# Side-chain replacements in a minibinder against a YprB ribonuclease H-like protein

The surface covered by the binder consists mostly of loops and helices, with aromatic side chains set among charged and polar ones. It belongs to the YprB ribonuclease H-like domain-containing protein of a Dehalococcoidia bacterium. All structures and outcomes here are computed predictions, and real binding may differ.

Target sequence: MKKEIFFDLETQRWSTEVEGGWNNIRGFGLSIAVSWDKGHGFRDWSESKVQELIKELAQFDTIIGFNLLKFDYEVLSGYADDVHMLLDGKTFDIFIDVKDRLPHDVKWPSLEEISSPTLGIEKLGTGYEAVSWFQEGKIKEVINYCRQDVELTREIYEYGREHGLIYYCPTRGVRIEVKVDWK

Starting binder sequence: RNYNPDDPDSALDFLFDMFDNVKKKYKEGPRGEKLRKTAKAMAKQIAEKFKDDPEVIERLEEKGLL

Backbone model:
Amino acid sequence: MKKEIFFDLETQRWSTEVEGGWNNIRGFGLSIAVSWDKGHGFRDWSESKVQELIKELAQFDTIIGFNLLKFDYEVLSGYADDVHMLLDGKTFDIFIDVKDRLPHDVKWPSLEEISSPTLGIEKLGTGYEAVSWFQEGKIKEVINYCRQDVELTREIYEYGREHGLIYYCPTRGVRIEVKVDWK
Amino acid sequence: RNYNPDDPDSALDFLFDMFDNVKKKYKEGPRGEKLRKTAKAMAKQIAEKFKDDPEVIERLEEKGLL
Repeated sequence: MKKEIFFDLETQRWSTEVEGGWNNIRGFGLSIAVSWDKGHGFRDWSESKVQELIKELAQFDTIIGFNLLKFDYEVLSGYADDVHMLLDGKTFDIFIDVKDRLPHDVKWPSLEEISSPTLGIEKLGTGYEAVSWFQEGKIKEVINYCRQDVELTREIYEYGREHGLIYYCPTRGVRIEVKVDWK
Repeated sequence: RNYNPDDPDSALDFLFDMFDNVKKKYKEGPRGEKLRKTAKAMAKQIAEKFKDDPEVIERLEEKGLL
């Protein structure tokens, strides 16, 4: 039986606070990461636990998330040199999978644009609020927000596995049925 | 968080969501002012990164962020 873990993180800084901006995601800093797996449930990971988090993710057969390859693993790469080598090959990135199934003229998806039409669930907040909460020392709020993203990611994944499809709303009034083969 | 640096739609969606929700959710005060300043700074970064895309520049200008 393959061991799956769901994963997301929030950052300490916006791109405007980092030399090189968006070309230096490694400088954004880990605020809080959250994981979920069947054996442990939710687990929260602070910056001081980042080495343990990377090792733990590497123990699973599959890591599931949204935009992990281009963003989250770059954030983690500020702390270790081998993140992509250890994790890329076992990652199921829902963003990449869905993007590659869409026509070229359809804009790329956000998590909410999938979770809302697929699950009927609206997000609690926005990513910029999480950075602000961290900088103000409101760690509980960061954890709760990040846990919602992990939960939405898991629910989308499980929905797609069960039904063979998910839904995507790229703009108001447009609803696309995206057929998936997630096992 | 919900942001892909190679996708202008992802970057603009993040920025516009920030800007619109800050105006709606946060009144005058230090948090709202910091977020508005951050949004303007992000708009400048996006404009520089996608300077060859006139639709990106136009959307930023229409929003009053440039």

The model cannot place this 66-residue minibinder on the target with confidence. Each variant is compared with the parent, the best design up to that point.

## F14Y

F14Y performs on a par with the starting design in silico. The replacement adds a hydroxyl to an aromatic ring in the binder's first helix. Neither design docks reliably, so there are no contacts to interpret, and the parent stays.

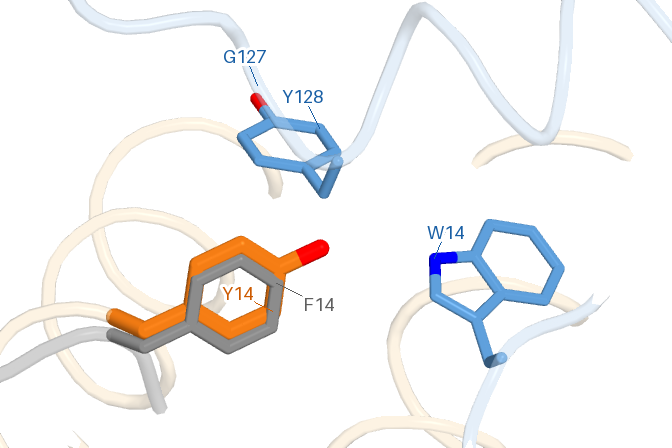
F14Y beside target Trp14, Gly127 and Tyr128, with the old side chain in gray, the new one in orange and target residues in blue. Only one of the repeated predictions is pictured each time, with dashes for its possible hydrogen bonds; the text counts only contacts that most of the models share.

## N21D

N21D outperforms the parent in silico by a wide margin and takes its place. The binder now has a defined position, with Asp21 of its first helix lying against target Tyr128 and hydrogen bonding to it. A carboxylate is a stronger acceptor than an amide, which may outweigh repulsion from nearby target Glu129.

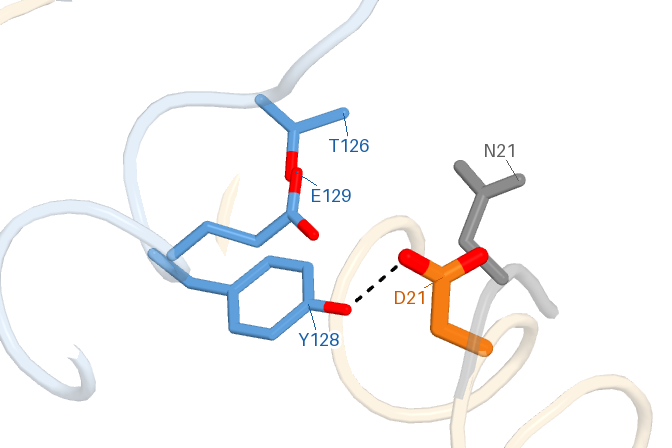
N21D with target Thr126, Tyr128 and Glu129.

## Q45I

With Q45I, the design severely underperforms in silico. Gln45, in the binder's second helix, hydrogen bonds to the side chain and backbone of target Ser15 and rests against target Thr16 and Trp22. Isoleucine's side chain cannot make these bonds, which probably explains why the variant has no reliable placement.

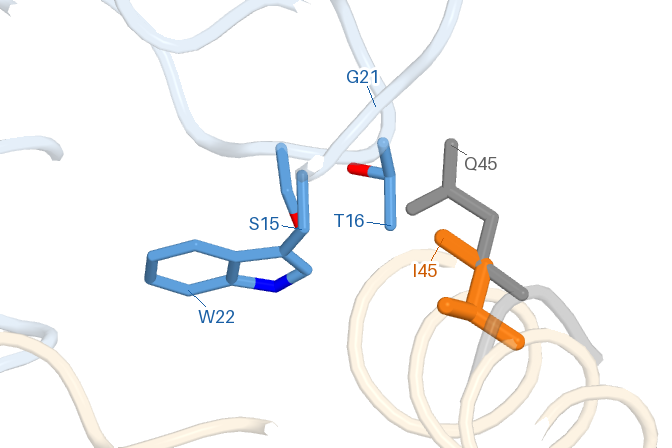
Q45I with target Ser15, Thr16, Gly21 and Trp22.

## D7N

The D7N variant falls far below the parent in silico. Both residues, in the binder's N-terminal loop, touch target Trp108, but their neighbors rearrange. Binder Asn4 loses a hydrogen bond to target Asn67, and binder Pro5 and Asp6 leave target Lys70 and Trp108, respectively. Gains elsewhere, including a salt bridge from binder Lys25 to target Glu129, do not compensate. The charge may help organize the loop.

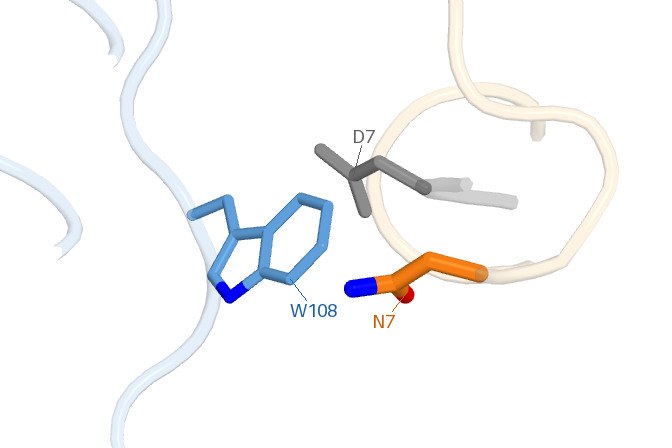
D7N beside target Trp108.

## T38V

T38V outperforms the parent in silico and is carried forward. Both side chains, in the binder's second helix, lie against target Trp14, and exchanging a hydroxyl for a methyl plausibly suits the indole ring.

The binder's loop also adjusts: Asn4 meets target Trp108, Asp7 hydrogen bonds to that residue's backbone, and Pro5 reaches target Trp22. Binder Tyr3 gives up target Ile25, Asn67 and Phe71.

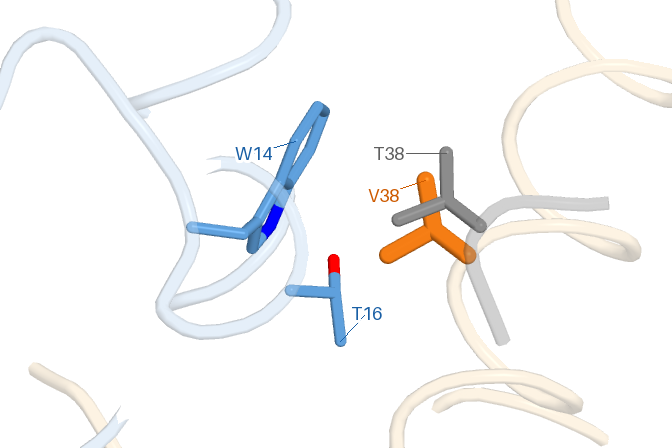
T38V with target Trp14 and Thr16.

## D9L

On the N21D/T38V parent, D9L underperforms heavily in silico. Asp9, in the binder's first helix, lies against target Lys107, whereas Leu9 finds no lasting partner here. Binder Asp7 also loses its hydrogen bond to target Trp108. These losses may outweigh new contacts from binder Tyr3 to target Asn67 and binder Met18 to target Trp14.

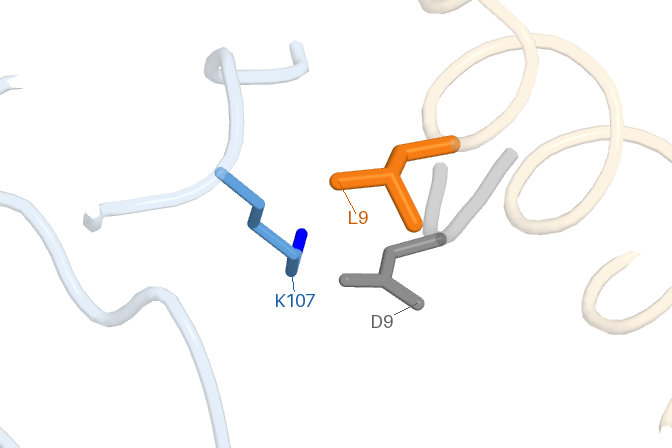
D9L beside target Lys107.

## N4W

N4W underperforms in silico. Asn4 of the binder's loop touches target Trp108, while the much larger tryptophan lies against target Asn67 and Phe95 instead. The new aromatic contact apparently does not make up for the one lost.

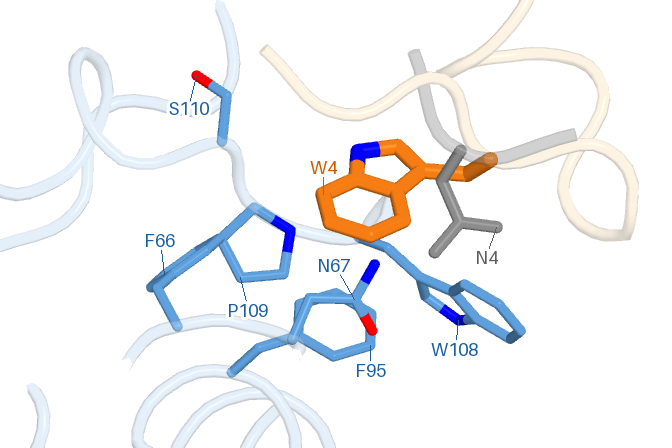
N4W with target Asn67, Phe95, Trp108 and neighboring residues.

## P5L/Q45E

Together, P5L and Q45E underperform in silico. Binder Leu5 touches target Trp22, as proline does. Binder Glu45 keeps the side-chain hydrogen bond to target Ser15 but loses the backbone bond, perhaps because it lacks glutamine's amide donor. Binder Met42 also leaves target Thr16. This variant cannot separate the effects of the two replacements.

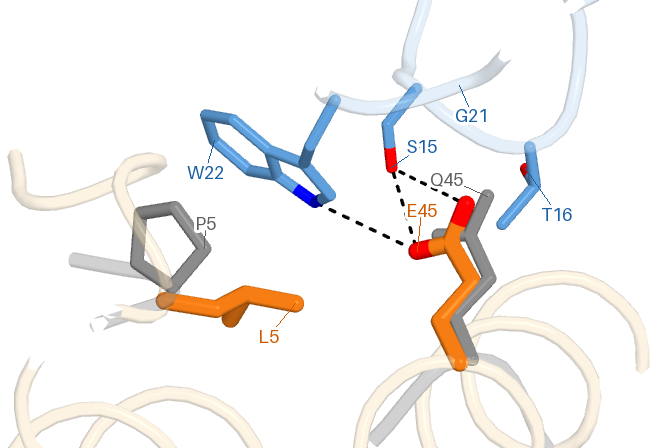
P5L/Q45E with target Ser15, Thr16, Gly21 and Trp22.

## Y3A

The parent outperforms Y3A in silico. Tyr3 of the binder's loop rests on target Trp22, which alanine only grazes. Losing the aromatic surface seems to cost more than a new salt bridge from binder Asp6 to target Lys70 returns.

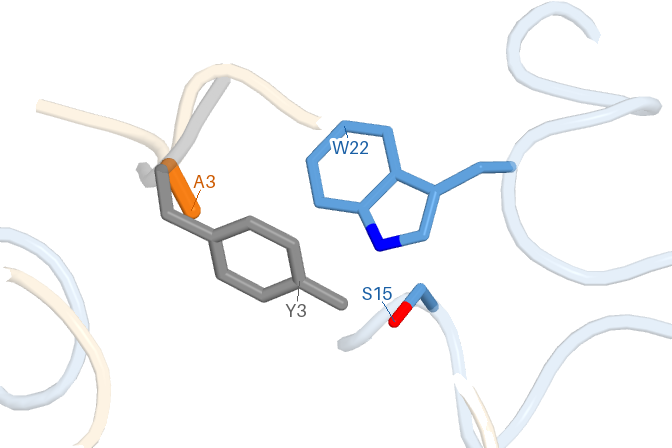
Y3A with target Ser15 and Trp22.

## P5I

P5I leaves performance essentially unchanged in silico and is not adopted. Isoleucine preserves the binder's nonpolar contact with target Trp22. A salt bridge appears between binder Arg1 and target Asp72, without evident benefit.

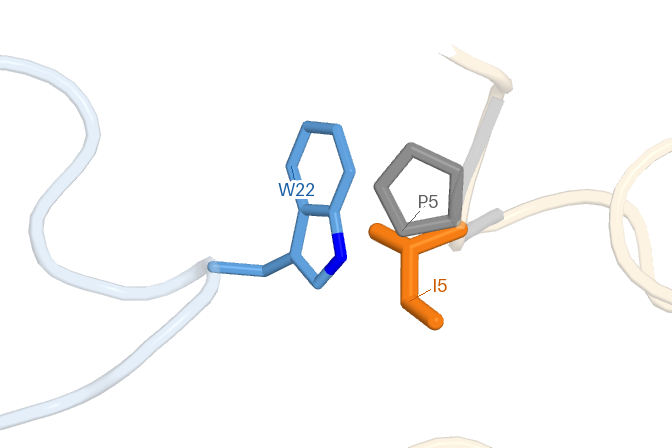
P5I beside target Trp22.

## P5E/V22M

The P5E/V22M variant underperforms by a large margin in silico. Binder Glu5 still touches target Trp22, and both it and binder Asp6 gain salt bridges to target Lys70. Met22, in the binder's first helix, keeps valine's contact with target Tyr128. The contacts do not explain the decline, and neither replacement can be singled out.

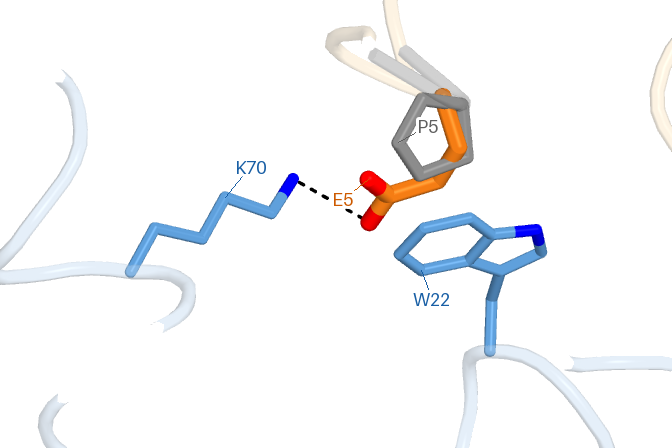
P5E with target Trp22 and Lys70.

## D6F/D7E

Combining D6F with D7E yields a variant that underperforms in silico. In the parent's loop, both aspartates touch target Trp108. Binder Phe6 holds no stable contact, and binder Glu7 stays against the tryptophan but loses the hydrogen bond to its backbone, possibly through its extra length. Either loss could contribute.

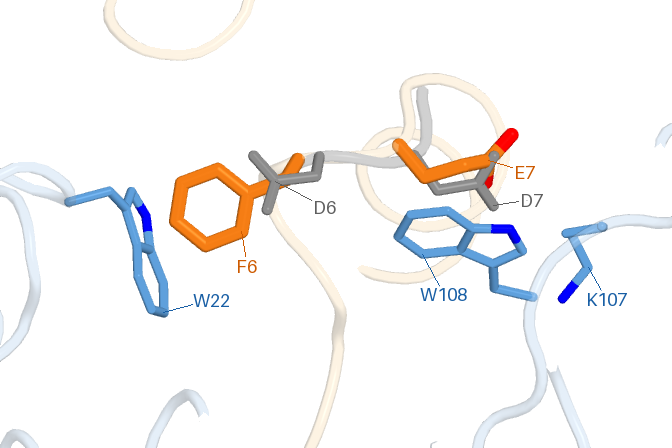
D6F/D7E with target Trp22, Lys107 and Trp108.

## M18F

M18F drastically underperforms in silico. Met18, in the binder's first helix, fits against target Tyr128, but with phenylalanine the model no longer settles on a placement. A rigid ring may not fit the space that a flexible methionine occupies.

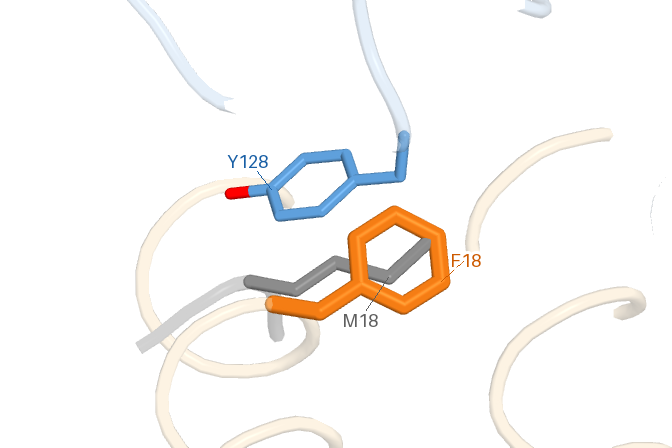
M18F beside target Tyr128.

## L35A

In silico, L35A underperforms sharply. Leu35 of the binder's second helix touches both target Trp14 and Tyr128, and with alanine the docking becomes uncertain. The shorter side chain probably leaves a gap between these two rings.

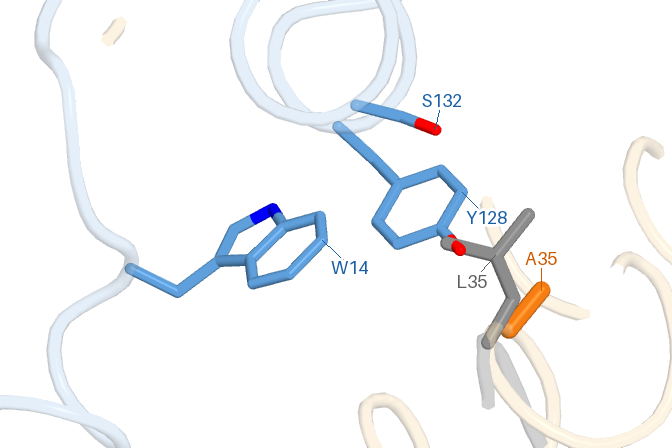
L35A with target Trp14, Tyr128 and Ser132.

## D13P

The parent far outperforms D13P in silico. Binder Asp13 forms a salt bridge with target Lys107, despite lying near target Glu113. Proline makes no lasting contact, and the binder shifts, losing its Asp6 and Asp7 interactions with target Trp108 and its Asp9 contact with target Lys107. Both the missing charge and proline's tendency to disrupt the first helix are plausible causes.

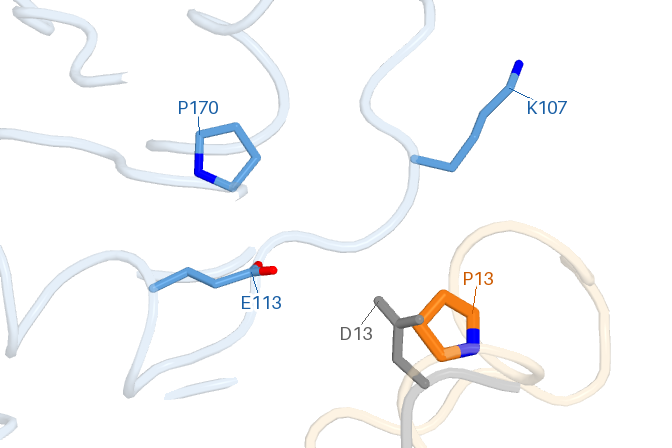
D13P with target Lys107, Glu113 and Pro170.

## P5L

P5L alone underperforms in silico, so the earlier P5L/Q45E decline cannot be pinned on Q45E. Binder Leu5 keeps the contact with target Trp22, and binder Asn4 gains one with target Phe95. The contacts do not reveal why leucine fares worse than proline or isoleucine.

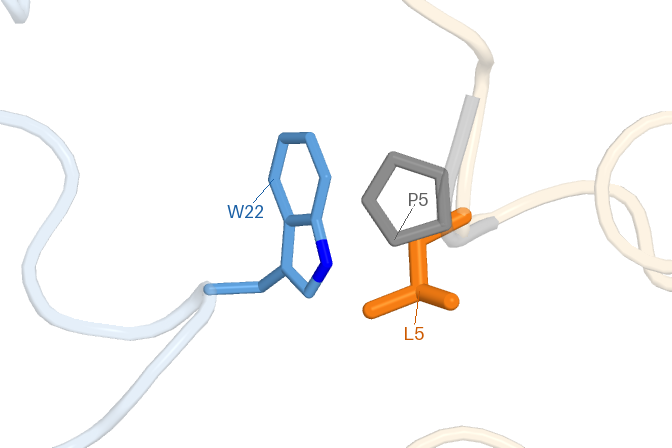
P5L beside target Trp22.

## N4P/D6E

The pair N4P/D6E underperforms in silico. Binder residue 4 moves from target Trp108 to Trp22, which binder Pro5 leaves. Binder Glu6 keeps target Trp108 and adds a salt bridge to target Lys70. The loop rearrangement may offset this and other new contacts, although neither replacement is isolated.

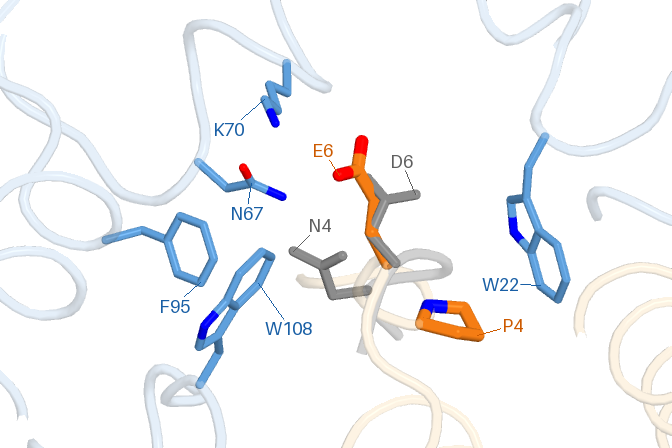
N4P/D6E with target Trp22, Asn67, Lys70, Phe95 and Trp108.

## P5I/D9L

P5I/D9L outperforms the parent in silico and is adopted. Binder Ile5 lies on target Trp22, and binder Leu9 now rests against target Lys107, presumably along its hydrocarbon stem. Binder Lys34 gains a salt bridge to target Glu17. On the same parent, P5I alone is neutral and D9L alone is strongly unfavorable, so the gain belongs to the combination. Ile5 may position the loop so that Leu9 can reach the lysine.

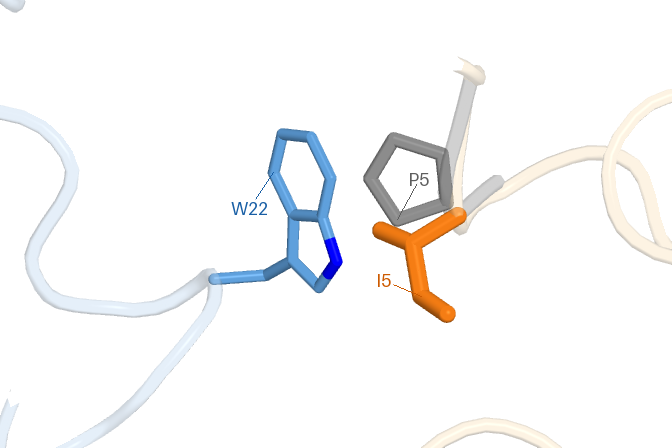
P5I beside target Trp22.

## The resulting design

The best design carries P5I/D9L/N21D/T38V. It far outperforms the start in silico, and its interface is predicted with confidence.

Final binder sequence: RNYNIDDPLSALDFLFDMFDDVKKKYKEGPRGEKLRKVAKAMAKQIAEKFKDDPEVIERLEEKGLL

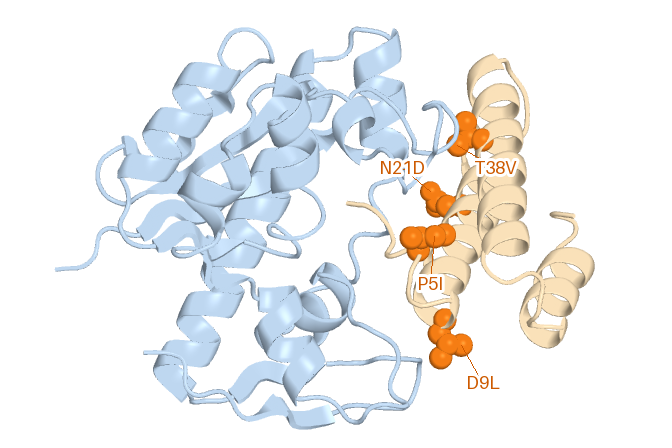
The final complex, with the target in pale blue, the binder in pale orange and side chains that differ from the start as orange spheres.

## What the predictions favor on this target

The predictions favor close-fitting nonpolar side chains around target Trp14 and Tyr128: binder Met18 on the tyrosine, Val38 on the tryptophan and Leu35 across both. Phenylalanine at 18 and alanine at 35 are best avoided.

Specific polar contacts accompany this packing. The favored binder residues are Asp21 for a hydrogen bond to target Tyr128, Gln45 for bonds to target Ser15, and Asp13 for a salt bridge to target Lys107. Isoleucine at 45 and proline at 13 are strongly disfavored.

In the binder's loop, the model prefers aromatic Tyr3 and either proline or isoleucine at 5 against target Trp22. It retains the small polar Asn4, Asp6 and Asp7 against target Trp108. Leucine at binder position 9 is favored only alongside Ile5. Extra contacts alone are a poor guide, since every variant that gains a salt bridge to target Lys70 underperforms in silico.